The starting design is an 89-residue helical minibinder that rests its second and third helices against a rhodanese-like domain-containing protein from Bacteroidota.

Target sequence: MKTLLKFTATIFFTFLAFSSIYAQNIAQISPVRAKLMARNGALMIDVREVDEVKALAYDVDGIVNIPLSEFKNRLNEIPHDKTIIVACRSGNRSNQAAKILSKNGYSDISNMEGGMMAWQAKKLEVISAGVSSKKACCSDPNSKNCKPDGTCKKPSKRKRNKKNK

Starting binder sequence: DPRVVMAFIEAAEAIAEYEEMRRRAKSPEAREELKQRLIPVLDGYADQIEPILEEMAEEVRRRGGGEEGLREIEEIWNMFIKMAMPVRQ

Predicted starting complex, target first:
Amino acid sequence: MKTLLKFTATIFFTFLAFSSIYAQNIAQISPVRAKLMARNGALMIDVREVDEVKALAYDVDGIVNIPLSEFKNRLNEIPHDKTIIVACRSGNRSNQAAKILSKNGYSDISNMEGGMMAWQAKKLEVISAGVSSKKACCSDPNSKNCKPDGTCKKPSKRKRNKKNK
Amino acid sequence: DPRVVMAFIEAAEAIAEYEEMRRRAKSPEAREELKQRLIPVLDGYADQIEPILEEMAEEVRRRGGGEEGLREIEEIWNMFIKMAMPVRQ
């Protein structure tokens, strides 16, 4: 045990030295890993423009939208003591946002590779614009809660993609 | 799969070692440096586990397995993430 701990500590120091050479603390992660990290306390930030998010949103509790165009000016909204996951449509804009975070003292940053495109390819949950709660109306076509235009009688709720749950 | 089990054990040992070193650290800056060193280590174990779990999920799909088998694999993945996330605070 003591010998293993000493070897582990030595490897730990050596690994961190190599990490300083190779990376700026930005991990590239899959959509499934991002979903589970967000479930377990990470802050997921969608850096797409507001209109993109209104049309199709990640169904992630606690997700925040800070468009890349405003990102540098809104860093004060982003806590330094959380794991940060950035996401966009394809992974490009979020990678740029991750670099901004790295240059501004954020220590635990992940970029979700492939963005919304990869998220949908994995059939993970999304919220689509202009539809009521799918569970209340769309999953039961005989529901009396559905209006003729396909929305719920209550104020509209975003549609959920149930296949990935 | 013994590879997933070994990665869990090694990650848990790394966390335990980190907690011991963090307790002995003299300053908040030293604790932050230890955390920054741990994060890539835990990401490394996640990178080992994820492709194995994806292979298991693909096998479930090939056998015509239902959503139950896929959900069980996701819960294994969630167990690892849940173990690793608190130290990243």

Binder helix 3 lays W77, I81 and M85 along the target helix bearing R33, L36, M37 and N40. On either side, binder E74 forms salt bridges with target K35 and R39, and binder R88 pairs with target D108. Helix 2 reaches target R33 through D47 and E50, and target S107 through E32 and Q36. Every structure and binding outcome here is computed rather than measured.

## Position 36

Is binding to the target preserved when Q is swapped to R at position 36?

Prediction: Preserved and improved. Binder Q36 packs against target S107, whereas the arginine only grazes it, so the contacts do not explain the gain. This variant becomes the running best.

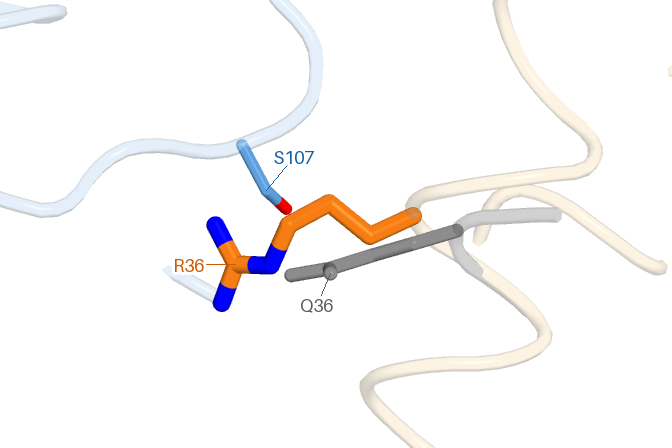
Q to R at position 36 beside target S107, with the old side chain gray, the new one orange and the target's residues blue. In every panel, a dashed line is a polar contact in that particular model; some don't hold up in repeat predictions, and the text doesn't count them.

## Positions 36 and 89

Is the effect on affinity of R to H at position 36, with Q to T at position 89, positive, negative or null?

Prediction: Strongly negative. Binder H36, like the arginine, only brushes target S107. Binder Q89 hydrogen-bonds to the backbone of target G41 and packs against target K82, while the shorter threonine makes no lasting contact. The binder shifts, parting its I39 from target D108 and its M85 from target T83. Either swap could be responsible, and neither is kept.

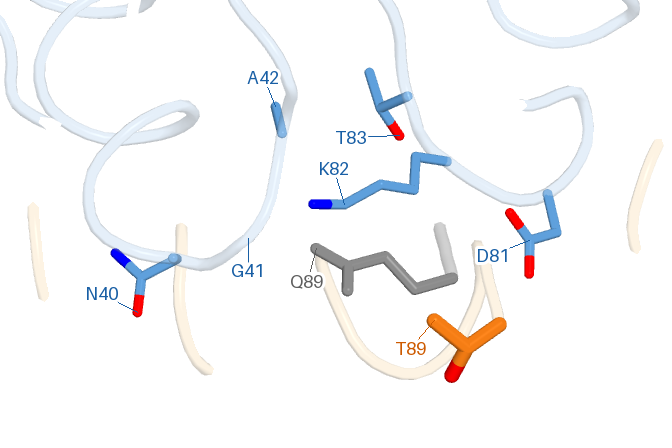
Q to T at position 89, with target N40, G41, A42, D81, K82 and T83.

## Position 77

For binding, is W to F at position 77 an upgrade or a downgrade?

Prediction: An upgrade. Both rings pack against target R33 and L36. With the partners unchanged, one inference is that the smaller, wholly nonpolar ring fits better against the leucine and the arginine's hydrocarbon stem. F77 joins R36 in the running best.

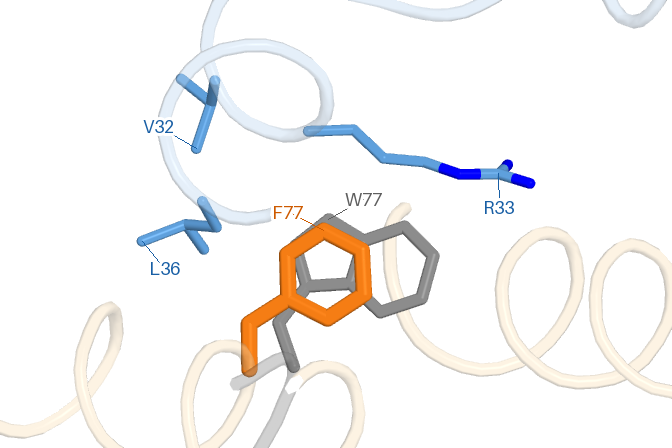
W to F at position 77, with target V32, R33 and L36.

## Position 32

Should E to T at position 32 be considered a gain-of-binding swap?

Prediction: No, it is about neutral. Binder E32 hydrogen-bonds to target S107, and the shorter threonine has no stable partner. That bond seems to contribute little, as is common where water competes for polar groups. The running best keeps E32.

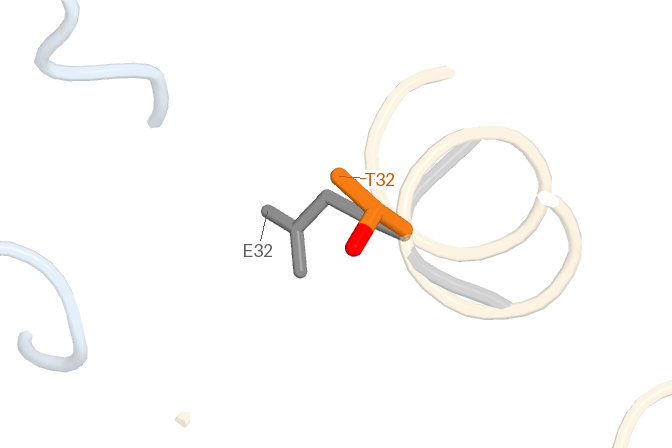
E to T at position 32, with the old binder overlaid on the new pose and no target residue near enough to draw.

## Position 85

Is binding preserved with M to I at position 85?

Prediction: Yes, essentially preserved. Binder M85 nestles against target M37, N40, A42 and T83. The branched isoleucine keeps M37 and N40 but exchanges the others for G41. The pose moves, and binder Q89 gains a hydrogen bond to the backbone of target T83. The site appears to accommodate another hydrophobic shape, though without benefit, so M85 stays.

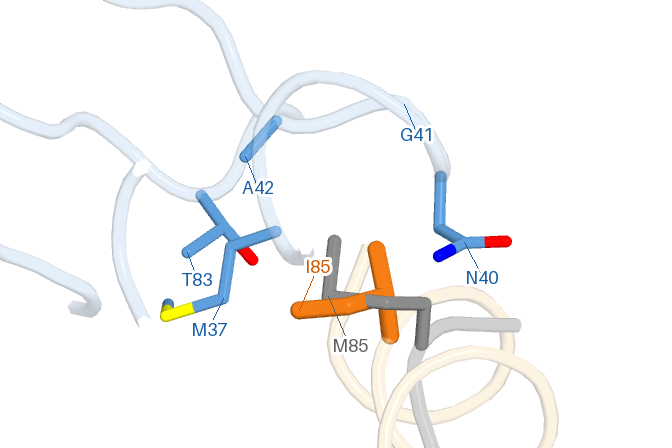
M to I at position 85, with the old binder overlaid on the new pose, near target M37, N40, G41, A42 and T83.

## Position 88

Is the effect of R to K at position 88 positive, negative or null?

Prediction: Negative, by a wide margin. Binder R88 forms a salt bridge with target D108, but lysine only skims M37, T83 and D108, and the binder shifts. Charge alone seems insufficient: arginine's longer reach and broad guanidinium group probably secure the pairing. R88 stays.

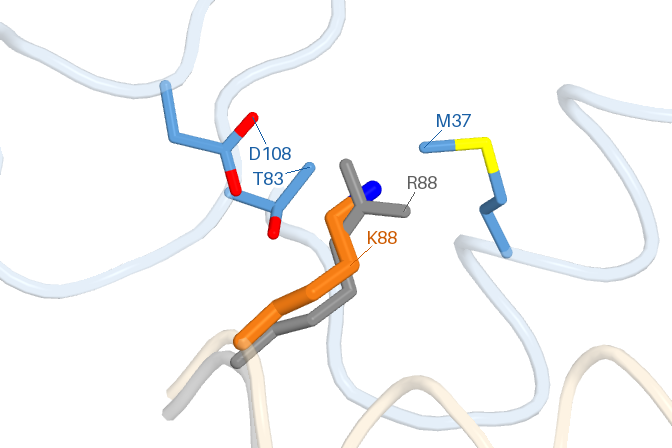
R to K at position 88, with the old binder overlaid on the new pose, near target M37, T83 and D108.

## Position 88 again

Is R to L at position 88 an upgrade or a downgrade?

Prediction: A steep downgrade. Leucine cannot form a salt bridge with target D108, and the variant has no reliable modelled pose. Together with the lysine result, this suggests that the arginine pairing anchors this end of helix 3. The swap is dropped.

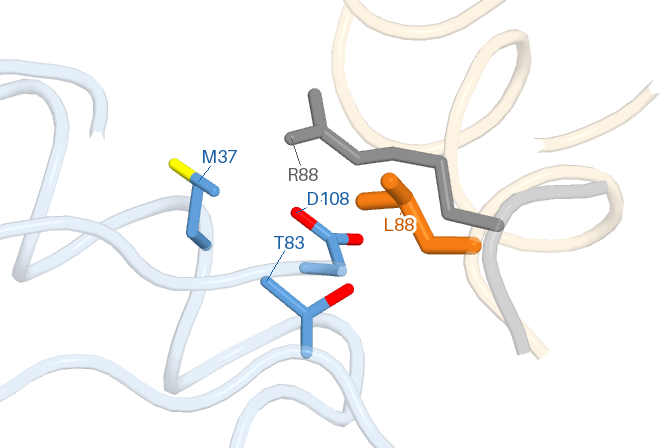
R to L at position 88, overlaid on the earlier pose, near target M37, T83 and D108.

## Position 85 again

Does M to K at position 85 count as a gain-of-binding swap?

Prediction: No, it loses a great deal of binding. Methionine's packing against target M37, N40, A42 and T83 gives way to an uncertain pose. Since isoleucine is tolerated, the likely problem is placing a charge in a site suited to nonpolar side chains. M85 remains.

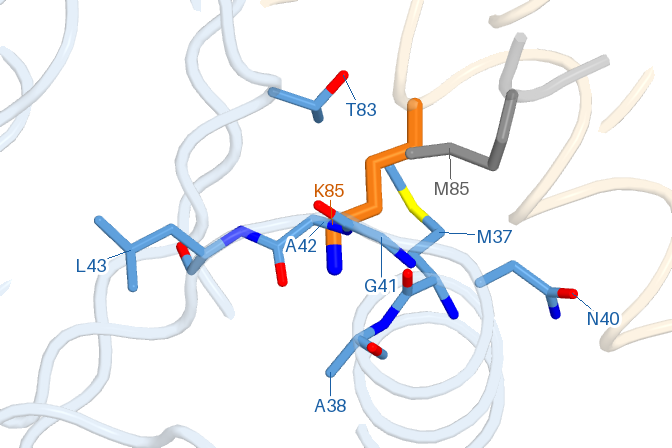
M to K at position 85, overlaid on the earlier pose, near target M37, A38, N40, G41, A42, L43 and T83.

## Positions 39 and 84

Is binding preserved with I to R at position 39 and A to M at position 84?

Prediction: Yes, it is much the same. Binder I39 packs against target D108; arginine keeps that contact, adds a salt bridge to it and hydrogen-bonds to target S107. Binder M84 reaches target M37, where alanine has no steady partner. The added contacts bring no net gain, perhaps because immobilizing long, flexible side chains has a cost. Neither swap is carried forward.

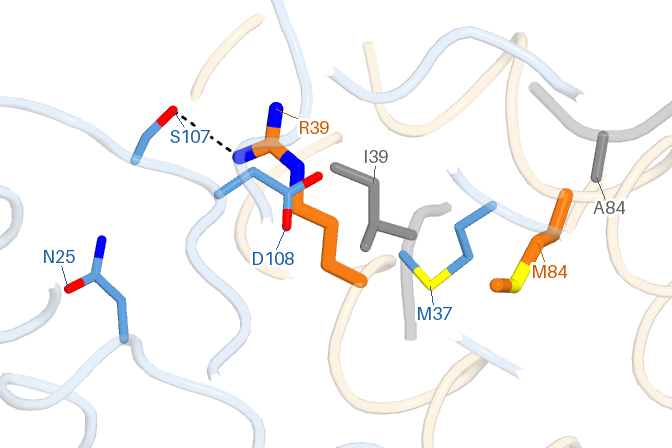
I to R at position 39 and A to M at position 84, with target N25, M37, S107 and D108.

## Position 74

Is the effect of E to M at position 74 positive, negative or null?

Prediction: Sharply negative. In the running best, binder E74 forms a salt bridge with target K35 and packs against target L36. The methionine variant cannot be placed with confidence. Methionine could in principle supply the packing, so the missing negative charge is the likelier cause. E74 stays.

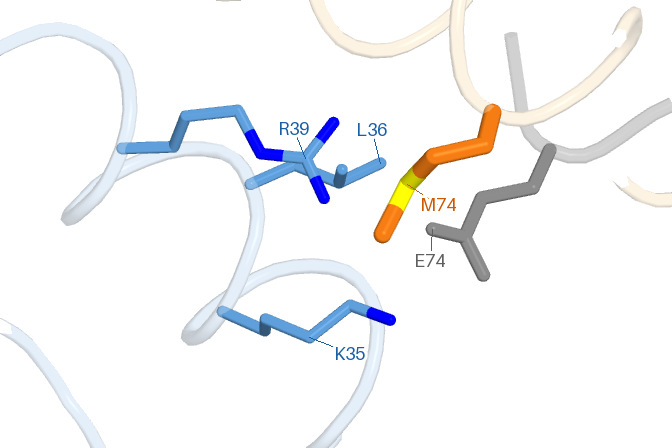
E to M at position 74, overlaid on the earlier pose, near target K35, L36 and R39.

## Positions 82 and 85

Is K to Q at position 82, with M to K at position 85, an upgrade or a downgrade?

Prediction: A large downgrade. Binder Q82 hydrogen-bonds to target N40, where the lysine simply packs. Binder K85 retains only N40 from methionine's partners, losing M37, A42 and T83. The pose changes, and binder Q89 leaves target K82. Lysine at 85 is already predicted to be damaging alone, and the glutamine does not rescue it. Both swaps are discarded.

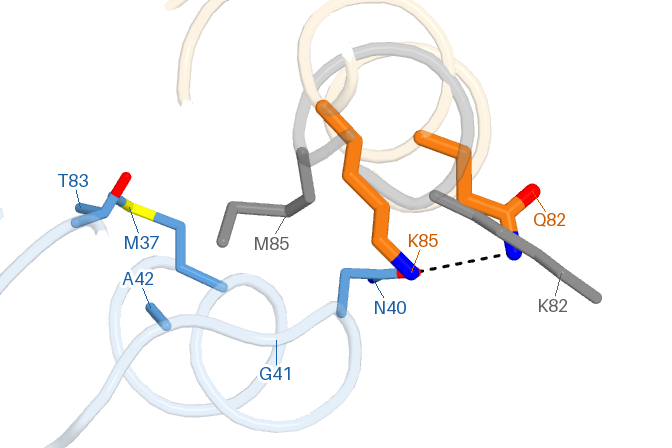
K to Q at position 82 and M to K at position 85, with target M37, N40, G41, A42 and T83.

## Position 43

Should D to E at position 43 be considered a gain-of-binding swap?

Prediction: No, binding falls sharply. Binder D43 makes only glancing contact with target A27 and R33, yet glutamate leaves the variant without a dependable pose. Such light contacts do not explain the loss. The charge is unchanged, so the extra methylene may crowd the site or misplace the carboxylate. The running best is unchanged.

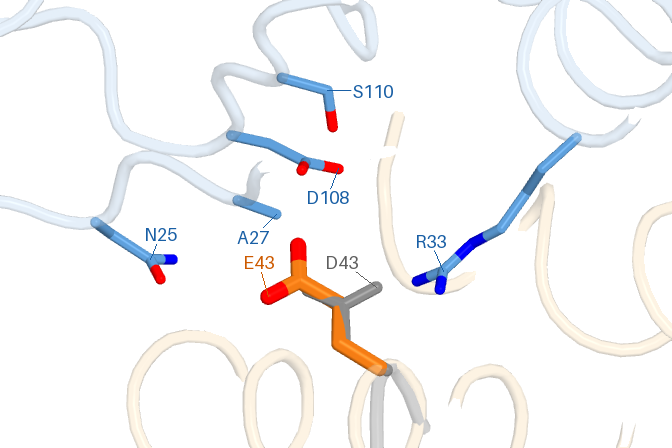
D to E at position 43, overlaid on the earlier pose, near target N25, A27, R33, D108 and S110.

## Positions 50 and 77

Is binding preserved with E to N at position 50 and F to D at position 77?

Prediction: No, it is greatly reduced. In the running best, binder E50 hydrogen-bonds to target S30 and binder F77 packs against target R33 and L36. The variant has no trustworthy pose. Asparagine may be too short for S30, and aspartate lacks a nonpolar face for L36, but this variant cannot separate the effects. Neither swap is kept.

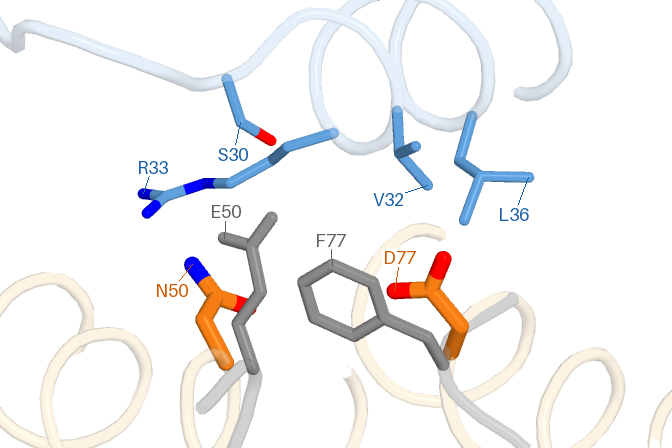
E to N at position 50 and F to D at position 77, overlaid on the earlier pose, near target S30, V32, R33 and L36.

## Position 32 again

Is the effect of E to I at position 32 positive, negative or null?

Prediction: Roughly null. Like threonine, isoleucine gives up the hydrogen bond to target S107 and finds no lasting replacement. Elsewhere, binder R37 gains packing against target A17, and binder L38 and V41 against target F13, with no net benefit. The S107 bond again looks dispensable, and E32 remains.

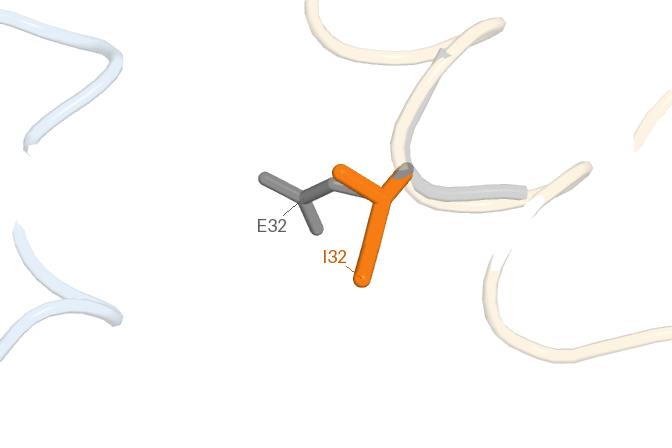
E to I at position 32, with the old binder overlaid on the new pose and no target residue near enough to draw.

## Positions 17 and 54

Is E to R at position 17, with E to L at position 54, an upgrade or a downgrade?

Prediction: Neither; a sideways move. Binder position 17, on helix 1, has no consistent target contact with either residue. Binder E54 forms a salt bridge with target K122, which leucine gives up. That bridge seems expendable, unless the other swap offsets its loss. The running best stands.

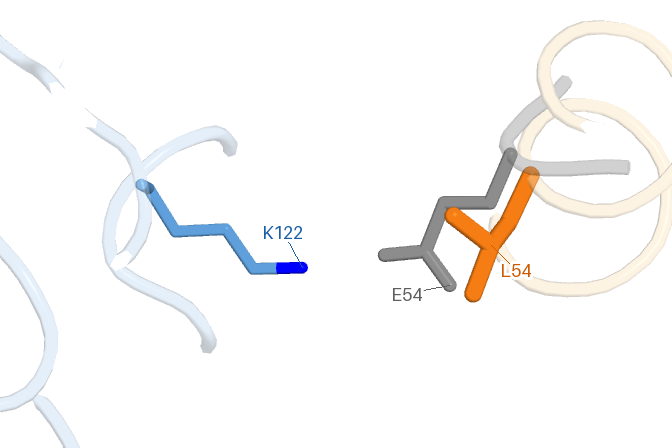
E to L at position 54, with target K122.

## Positions 12 and 43

Do A to R at position 12 and D to N at position 43 make a gain-of-binding variant?

Prediction: Yes, it gains binding. Binder position 12 has no steady target contact before or after, and binder N43 grazes target A27 and R33 just as aspartate does. The contacts offer no explanation, and neither swap can take the credit alone. Unlike glutamate, asparagine keeps aspartate's length, which fits the idea of limited room at 43. Both swaps enter the running best.

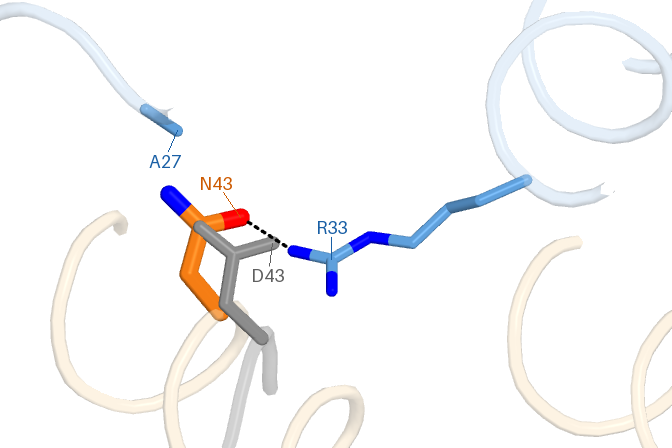
D to N at position 43, with target A27 and R33.

## Position 77 again

Is binding preserved with F to D at position 77 alone?

Prediction: No, it is severely reduced. The ring that packs against target R33 and L36 is gone, and no convincing pose emerges. Although aspartate might pair with R33, the site apparently needs nonpolar bulk. This swap could therefore account for the earlier loss when paired with E to N at position 50, leaving that other swap's effect unknown. F77 stays.

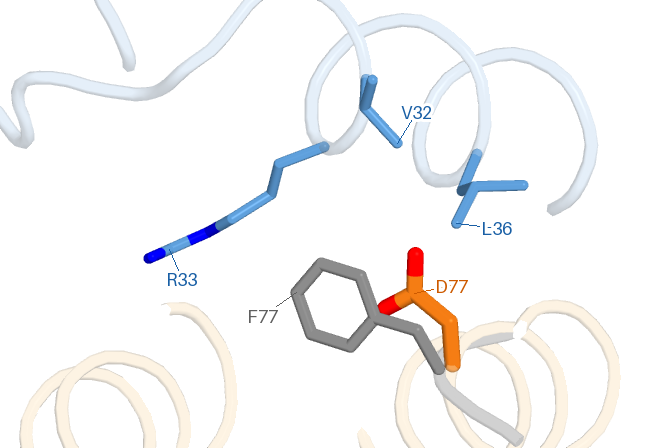
F to D at position 77, overlaid on the earlier pose, near target V32, R33 and L36.

## The resulting design

The best design overall carries A to R at position 12, Q to R at position 36, D to N at position 43 and W to F at position 77. It is predicted to bind far better than the start, with a confidently modelled interface.

Final binder sequence: DPRVVMAFIEAREAIAEYEEMRRRAKSPEAREELKRRLIPVLNGYADQIEPILEEMAEEVRRRGGGEEGLREIEEIFNMFIKMAMPVRQ

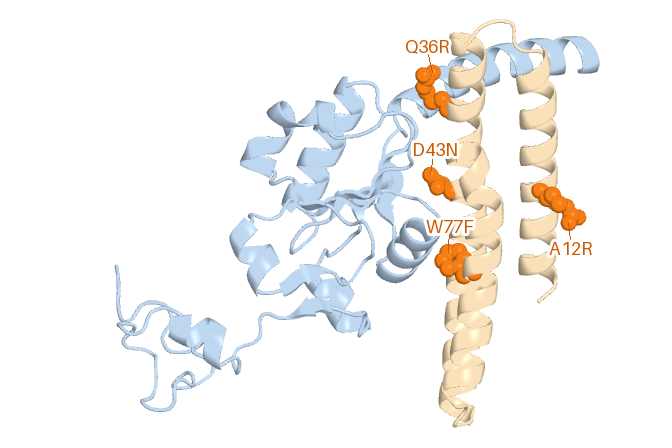
The final complex, with the target pale blue, the binder pale orange and the side chains that differ from the start as orange spheres.

## What this target wants

The predictions favor a nonpolar stripe on binder helix 3, flanked by charged anchors. Position 77 wants an aromatic ring against target R33 and L36, with phenylalanine preferred to tryptophan. Position 85 wants a hydrophobic side chain, methionine or isoleucine, against target M37 and N40. The anchors are binder E74, facing target K35 and R39, and binder R88, facing target D108. Binder I81 in the stripe, N78 at target N40, and D47 and E50 at target R33 also contribute contacts, though none is tested alone.

On helix 2, the predictions favor arginine over glutamine at 36 and a short side chain at 43, where asparagine is supported only together with R12. Position 32 is permissive, and extra contacts from 39 and 84 together bring no predicted gain. The swaps to avoid are aspartate at 77, lysine at 85, methionine at 74, glutamate at 43, histidine at 36 combined with threonine at 89, and leucine or even lysine at 88.